Q: The target is Excinuclease ABC subunit C from Flavobacteriales, possibly a single domain of it: MCYCYILYSKSLNKYYIGHSCENLQERLRRHLSAHNGFTSKVKDWIIVYTEKFCSKAQAYKREREIKAWKSKLKIQKLISEKNRIEHPDL

The starting nanobody, numbered sequentially like the target, is: QVQLVESGGGVVQAGGSLRLSCAASGSPKNIILMAWYRQAPGNVRRLVAAILSKDGTTNYEDSVRGRFTISRDNAENTVSLQMNSLKPEDTAIYYCNVLLISRRNLGLVESWGQGTQVTVSS

Folding the sequences together gives this model.
């Protein structure tokens, strides 16, 4: 079982998109303990979205797809699709 | 508007247990996760545990793994933190937190409880 996941940092107000075929709690632990890389800047990363896949290739493809949006609003809309949110203009 | 009501704090000896509970008012459909944070004197507020609404995915601070368990009652929008094998280092104000998406602009918004004191004496 593999995942595409999104982390959020409140202090940075930024998202990190990744994929993993390991347990997500262990993957998050590695992000929080890292000395280098984007996620090592702060320790307040929290998982806000997960999506399951049968293969690593599918999870990686999804990660690249979401990264290519380059849009906080689209990421927030994706997260909201899984939690049933009413559109503000409706 | 989400309001959070916390309960369960108190004083306990090392090795003891406490259970914190937090209820989110209403039945908001836009909660992404519920969490517990804590703040010891002179320190910043830090995540203790969180649970996703979507699938119940949990994450824990390393120092509480295996001792604390976060759980959620989806029907009541209630999150609990079972704290076992308590240590003096766990002494802090514990805050309930929800992360949700604003209906106005689809941005992430937080709500916080007022906090409940947990004191672990040796």
């Amino acid at each position: 079982m593999c995942y595409c996941y999104i982390l959020y940092s409140k202090s940075l107000n930024k998202y990190y998109i990744g994929h993993s075929c390991e347990n997500l709690q262990e993957r998050l632990r590695r992000h929080l303990s890292a000395h280098n890389g984007f996620t090592s800047k702060v320790k307040d990363w929290i998982i806000v979205y997960t999506e399951k896949f049968c293969s690593k290739a599918q999870a990686y493809k999804r990660e690249r797809e979401i990264k290519a949006w380059k849009s906080k609003l689209k990421i927030q809309k994706l997260i909201s699709e899984k939690n049933r949110i009413e559109h503000p203009d409706l | 508007q989400v309001q959070l009501v916390e309960s369960g704090g108190g004083v306990v000896q090392a090795g003891g247990s406490l259970r914190l509970s937090c209820a989110a008012s209403g039945s908001p459909k836009n909660i992404i996760l519920m969490a517990w944070y804590r703040q010891a004197p002179g320190n910043v507020r830090r995540l203790v545990a969180a649970i996703l609404s979507k699938d119940g995915t949990t994450n824990y601070e390393d120092s509480v793994r295996g001792r604390f368990t976060i759980s959620r009652d989806n029907a009541e929008n209630t999150v609990s933190l079972q704290m076992n094998s308590l240590k003096p280092e766990d002494t802090a104000i514990y805050y309930c937190n929800v992360l949700l998406i604003s209906r106005r602009n689809l941005g992430l918004v937080e709500s916080w409880g007022q906090g409940t004191q947990v004191t672990v004496s040796s």

A: Every structure and every verdict on binding here is computed, not measured.

Q: The first candidate carries p.Thr58Gly in CDR2, where the threonine hydrogen-bonds to the target's Gln25 through both backbone and side chain. What happens?

A: It ranks about level with the start, which remains the running best. Glycine only grazes Gln25, so those hydrogen bonds appear to contribute little.

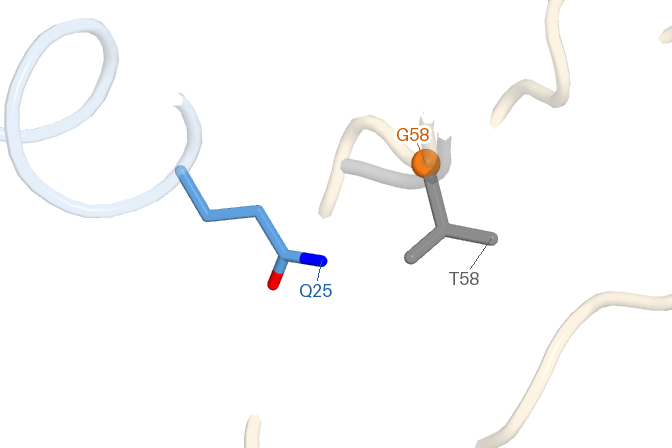
Mutation p.Thr58Gly beside the target's Gln25, with the old side chain gray, the new one orange and target residues blue. Throughout, dashed lines are the polar contacts of just the one model drawn; the text counts only contacts that most of the models share.

Q: What about p.Lys54Thr in CDR2? The lysine hydrogen-bonds to the backbone of the target's Thr50 and lies against its Lys82.

A: This candidate ranks higher and becomes the running best. Threonine gives up the hydrogen bond but touches both Lys82 and Asn83, while the nanobody's Leu47 leaves the target's Ile46. A compact, neutral residue may fit better here, and it avoids putting a positive charge beside Lys82.

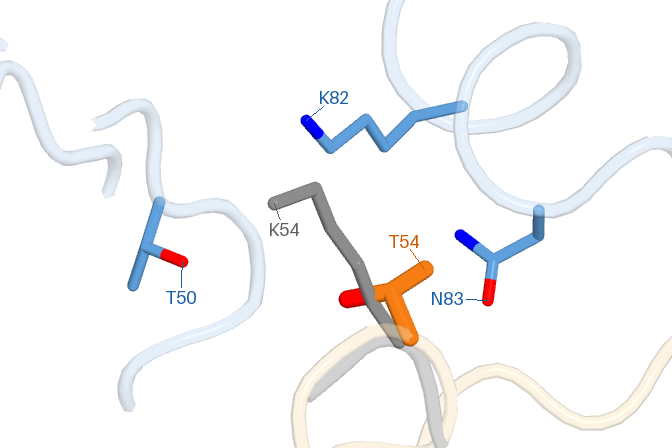
Mutation p.Lys54Thr with the target's Thr50, Lys82 and Asn83.

Q: In CDR1, Leu33 rests on the target's Ile46. How does p.Leu33Val fare?

A: The predicted effect is positive, and Val33 joins Thr54 in the running best. Valine reaches Val48 as well as Ile46. Its shorter, branched shape probably sits more snugly on this hydrophobic stretch of target strand.

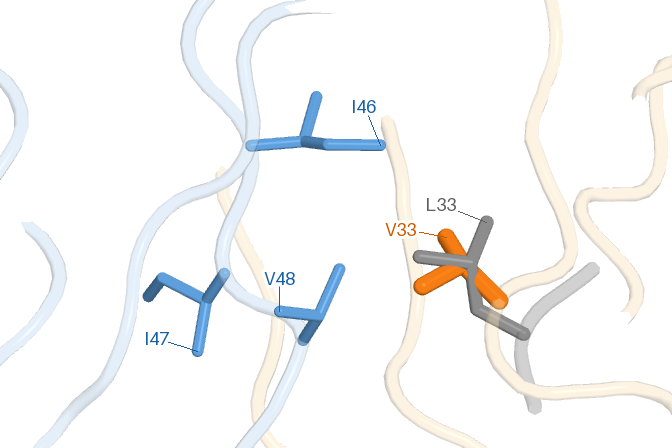
Mutation p.Leu33Val with the target's Ile46, Ile47 and Val48.

Q: Leu108 in CDR3 lies against the target's Tyr8 and Tyr15. What does p.Leu108Asp do?

A: It ranks lower, so leucine stays. Aspartate forms a salt bridge with the target's Lys10 but leaves both tyrosines, and the pose shifts. The nanobody's Leu106 moves to the target's Tyr8, losing Leu73, Lys77 and a hydrogen bond to Gln76. A charge pair seems a poor substitute for hydrophobic cover over the aromatic rings.

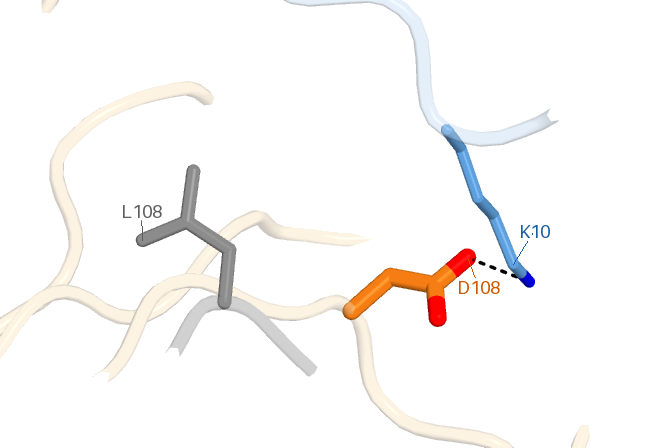
Mutation p.Leu108Asp with the target's Lys10, the old binder laid onto the new pose.

Q: Also in CDR3, Ile101 touches Ser80 on a target helix. What comes of p.Ile101Arg?

A: The predicted effect is negative, and the mutation is dropped. Arginine keeps that contact and adds a hydrogen bond to Ser80, but the nanobody's Leu106 loses its backbone bond to the target's Gln76. The long, charged side chain may disturb how the loop meets the helix.

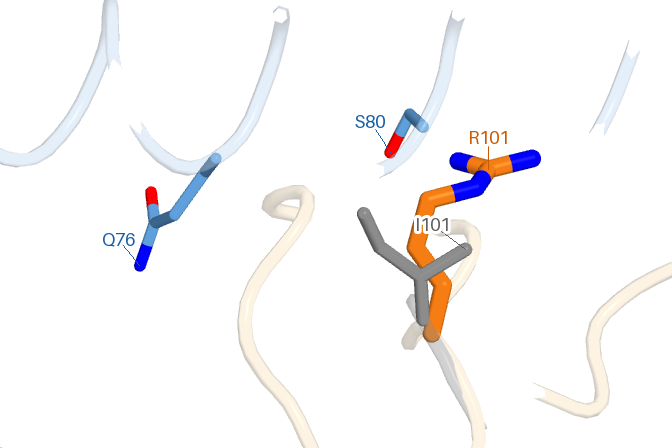
Mutation p.Ile101Arg with the target's Gln76 and Ser80.

Q: And p.Asn59Arg in CDR2, where asparagine sits against the target's Leu28?

A: That candidate falls below the running best. Arginine still touches Leu28, so the contacts don't explain the drop, though its extra bulk or charge could be unwelcome.

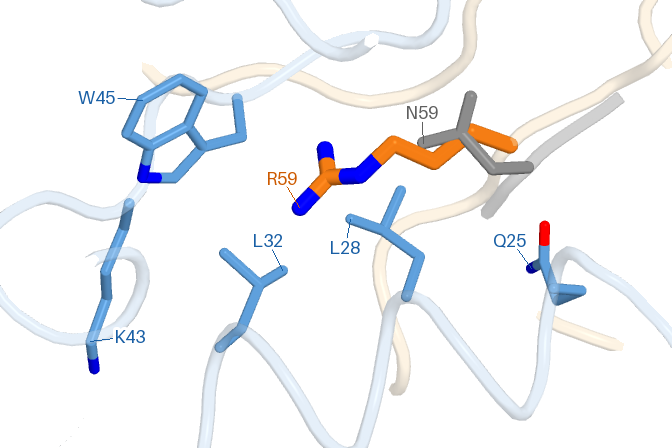
Mutation p.Asn59Arg with target residues including Gln25, Leu28 and Lys43.

Q: How does p.Thr58Asn compare, replacing the threonine that hydrogen-bonds to the target's Gln25?

A: The ranking hardly moves, and threonine is retained. Asparagine makes only marginal contact with Gln25, while the nanobody's Thr57 settles against the target's Thr50. As with glycine, the Gln25 bonds look dispensable.

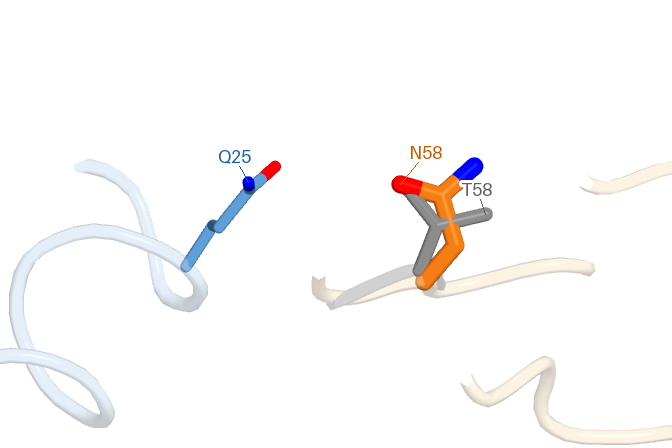
Mutation p.Thr58Asn with the target's Gln25.

Q: Asp55 in CDR2 hydrogen-bonds to the target's Thr50. What is the effect of p.Asp55Ser?

A: Negative in the prediction, so aspartate stays. Serine scarcely reaches Thr50, which suggests it is too short to keep a useful hydrogen bond.

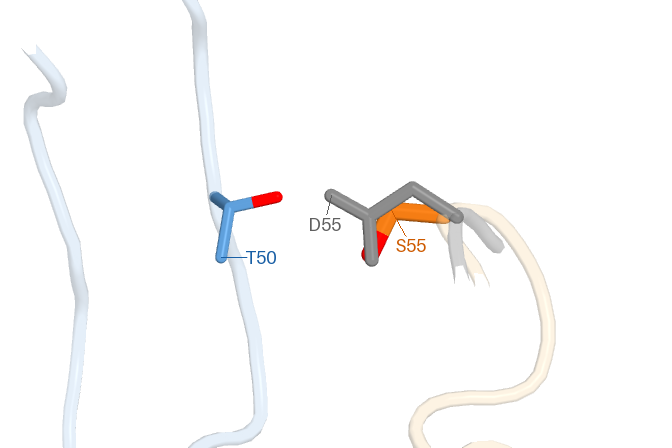
Mutation p.Asp55Ser with the target's Thr50.

Q: Thr57 in CDR2 only brushes the target's Leu24, Ile47 and Thr50. Where does p.Thr57Met rank?

A: About even with the running best, which is unchanged. Methionine extends to lie against the target's Tyr3 and Leu24, but this added hydrophobic contact brings no evident benefit.

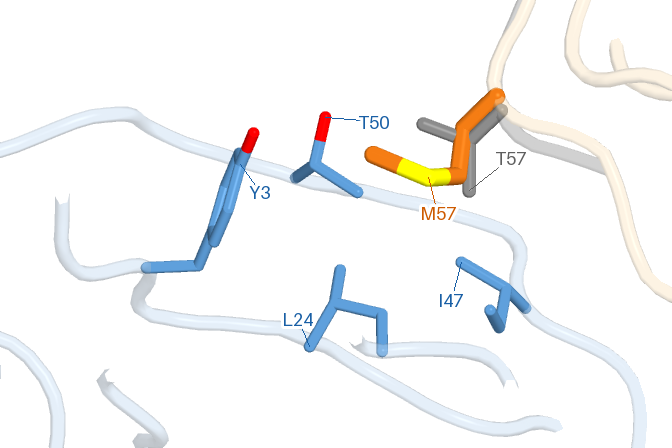
Mutation p.Thr57Met with the target's Tyr3, Leu24, Ile47 and Thr50.

Q: What about p.Asp55Gln, at the aspartate that hydrogen-bonds to the target's Thr50?

A: The predicted effect is neutral, and it isn't adopted. Glutamine bonds to both the side chain and backbone of Thr50 and touches Lys82. The nanobody's Thr54 trades its own Lys82 contact for a hydrogen bond to the target's Asn83. Taken with serine, this suggests that reaching Thr50 matters more than carrying a negative charge.

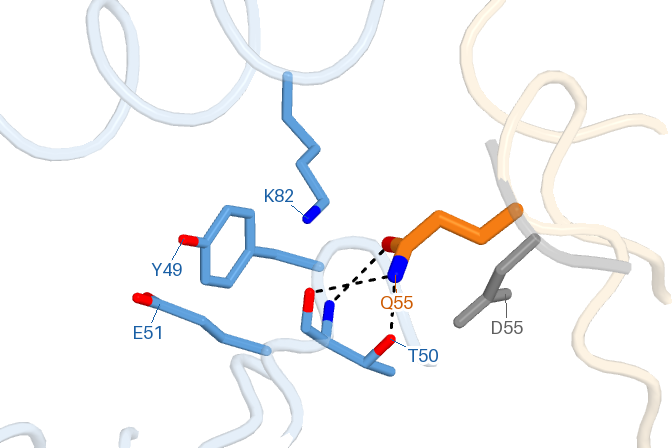
Mutation p.Asp55Gln with the target's Tyr49, Thr50, Glu51 and Lys82.

Q: Lys29 in CDR1 has no consistent contact with the target. How does p.Lys29Ser do?

A: It makes no real difference, so lysine remains. Serine just skims the target's Asn83 and Ile85, as might be expected at the rim of the interface.

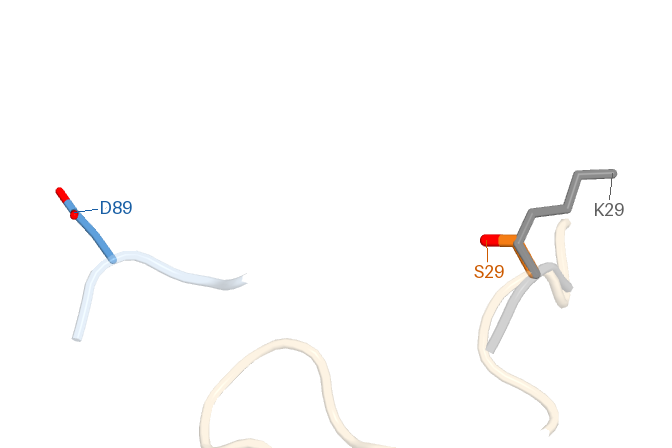
Mutation p.Lys29Ser with the target's Asp89.

Q: Next is p.Thr57Ile, at the threonine lying loosely by the target's Leu24, Ile47 and Thr50. What is predicted?

A: A similar rank, leaving the running best in place. Isoleucine leans on Thr50, and the nanobody's Arg65 is no longer close to the like charge of the target's Arg29. Neither change registers, and position 57 seems tolerant.

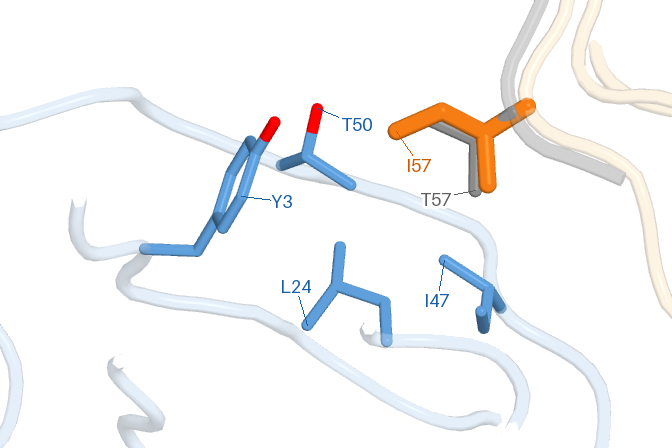
Mutation p.Thr57Ile with the target's Tyr3, Leu24, Ile47 and Thr50.

Q: What does p.Asn59Leu do to the asparagine's spot against the target's Leu28?

A: This candidate ranks far lower and is set aside. Leucine meets the target's Gln25 and Ile47 instead, and the nanobody's Tyr60 gains a backbone bond to Gln25. Contacts are lost widely, however: the nanobody's Val33, Asp62 and Leu106 give up interactions with the target's Ile46, Arg29 and Gln76, respectively. Since arginine also does worse, asparagine's small, neutral, polar side chain may be what lets the surfaces seat properly.

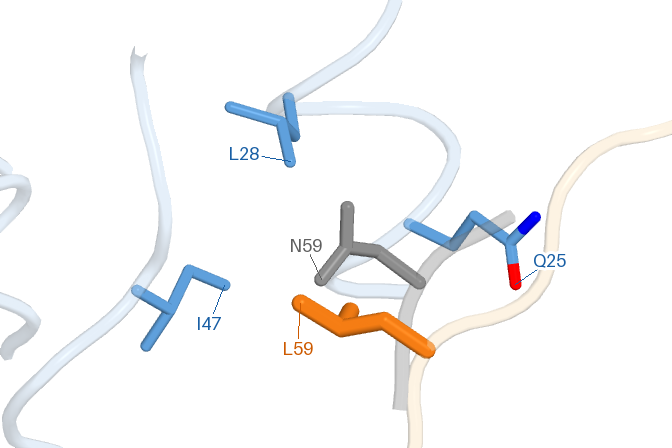
Mutation p.Asn59Leu with the target's Gln25, Leu28 and Ile47.

Q: Thr54 of the running best touches the target's Lys82 and Asn83. How does p.Thr54Trp turn out?

A: The predicted effect is negative, so threonine is kept. Tryptophan retains both contacts, spreads onto the target's Val48, Tyr49 and Glu86, and makes a backbone hydrogen bond with His87. Farther off, the nanobody's Leu106 loses the target's Leu73. With both lysine and tryptophan trailing threonine, this site probably prefers a small residue, however much surface a large one covers.

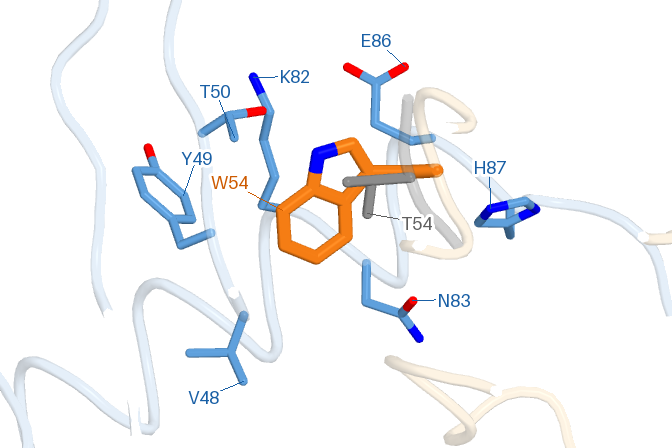
Mutation p.Thr54Trp with target residues including Val48, Tyr49, Lys82, Asn83, Glu86 and His87.

Q: Gly107 in CDR3 lightly touches the target's Gln76. What follows from p.Gly107Thr?

A: No appreciable change in rank, and glycine stays. Threonine finds no lasting partner. The nanobody's Leu47 and Ile101 pick up the target's Ile46 and Ile79, while its Leu108 loses the target's Tyr15, so gains and losses may cancel.

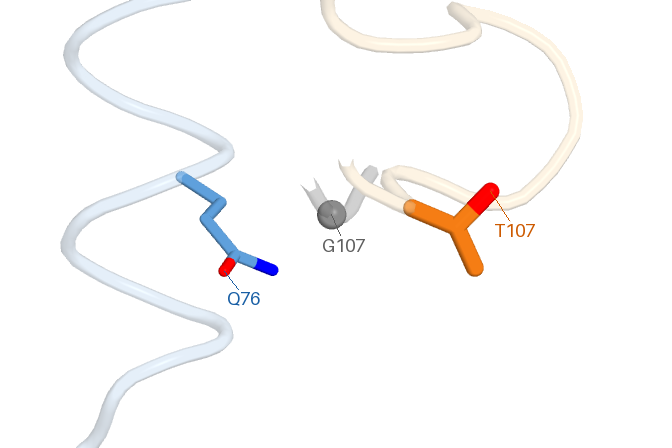
Mutation p.Gly107Thr with the target's Gln76.

Q: Leu52 in CDR2 lies along the target's Ile47, Val48 and Tyr49. And with p.Leu52Met?

A: The predicted effect is strongly negative, and leucine is retained. Methionine keeps those neighbours and adds Thr50, so the contacts alone don't account for the fall. Leucine's branched shape may match this strand better than a longer, more flexible chain.

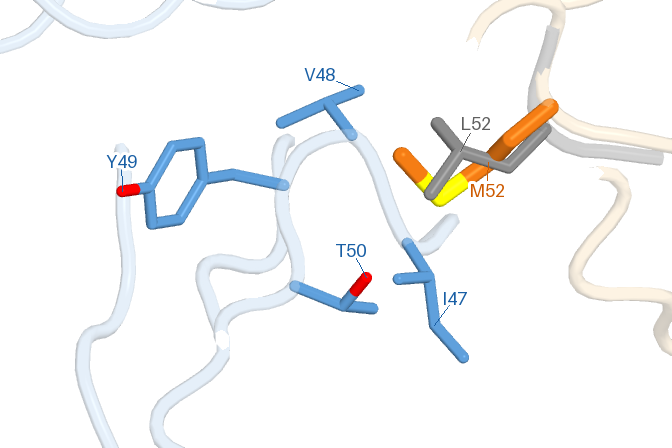
Mutation p.Leu52Met with the target's Ile47, Val48, Tyr49 and Thr50.

Q: Which design is best overall?

A: The one carrying p.Leu33Val/p.Lys54Thr. It ranks far higher than the start, and its interface is predicted with moderate confidence. Its sequence is: QVQLVESGGGVVQAGGSLRLSCAASGSPKNIIVMAWYRQAPGNVRRLVAAILSTDGTTNYEDSVRGRFTISRDNAENTVSLQMNSLKPEDTAIYYCNVLLISRRNLGLVESWGQGTQVTVSS

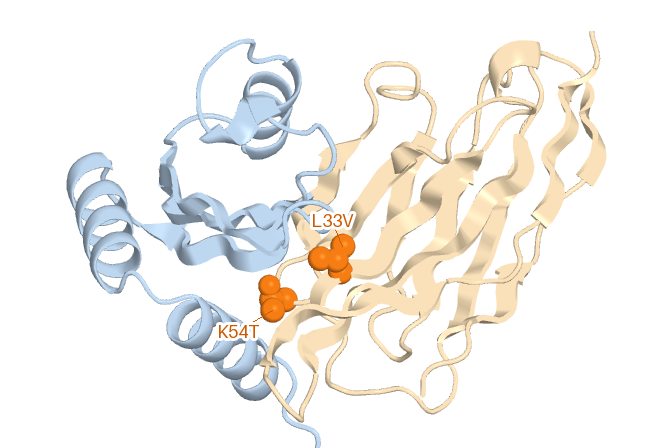
The whole final complex, with the target pale blue, the binder pale orange and the side chains changed by p.Leu33Val/p.Lys54Thr as orange spheres.

Q: What does this target want from a binder?

A: The predictions favor branched hydrophobic side chains along the target's strand from Ile46 to Tyr49, especially the nanobody's Val33 and Leu52. They also favor a compact residue at nanobody position 54 beside the target's Lys82 and Asn83, a polar one at 55 long enough to bond to the target's Thr50, and asparagine at 59 against the target's Leu28.

In CDR3, they favor Leu108 over the target's Tyr8 and Tyr15, and Ile101 by its Ser80. The nanobody's Leu106 may matter too, since every candidate that loses its bond to the target's Gln76 ranks lower. Salt bridges from the nanobody's Asp62, Arg65 and Glu110 to the target's Arg29, Glu26 and Lys10 are modelled but not tested directly.

Nanobody positions 29, 57, 58 and 107 tolerate the substitutions tried. The predictions argue against aspartate at 108, arginine at 101, bulk at 54, serine at 55, arginine or leucine at 59, and methionine at 52. On this surface, fit appears to count for more than added contacts.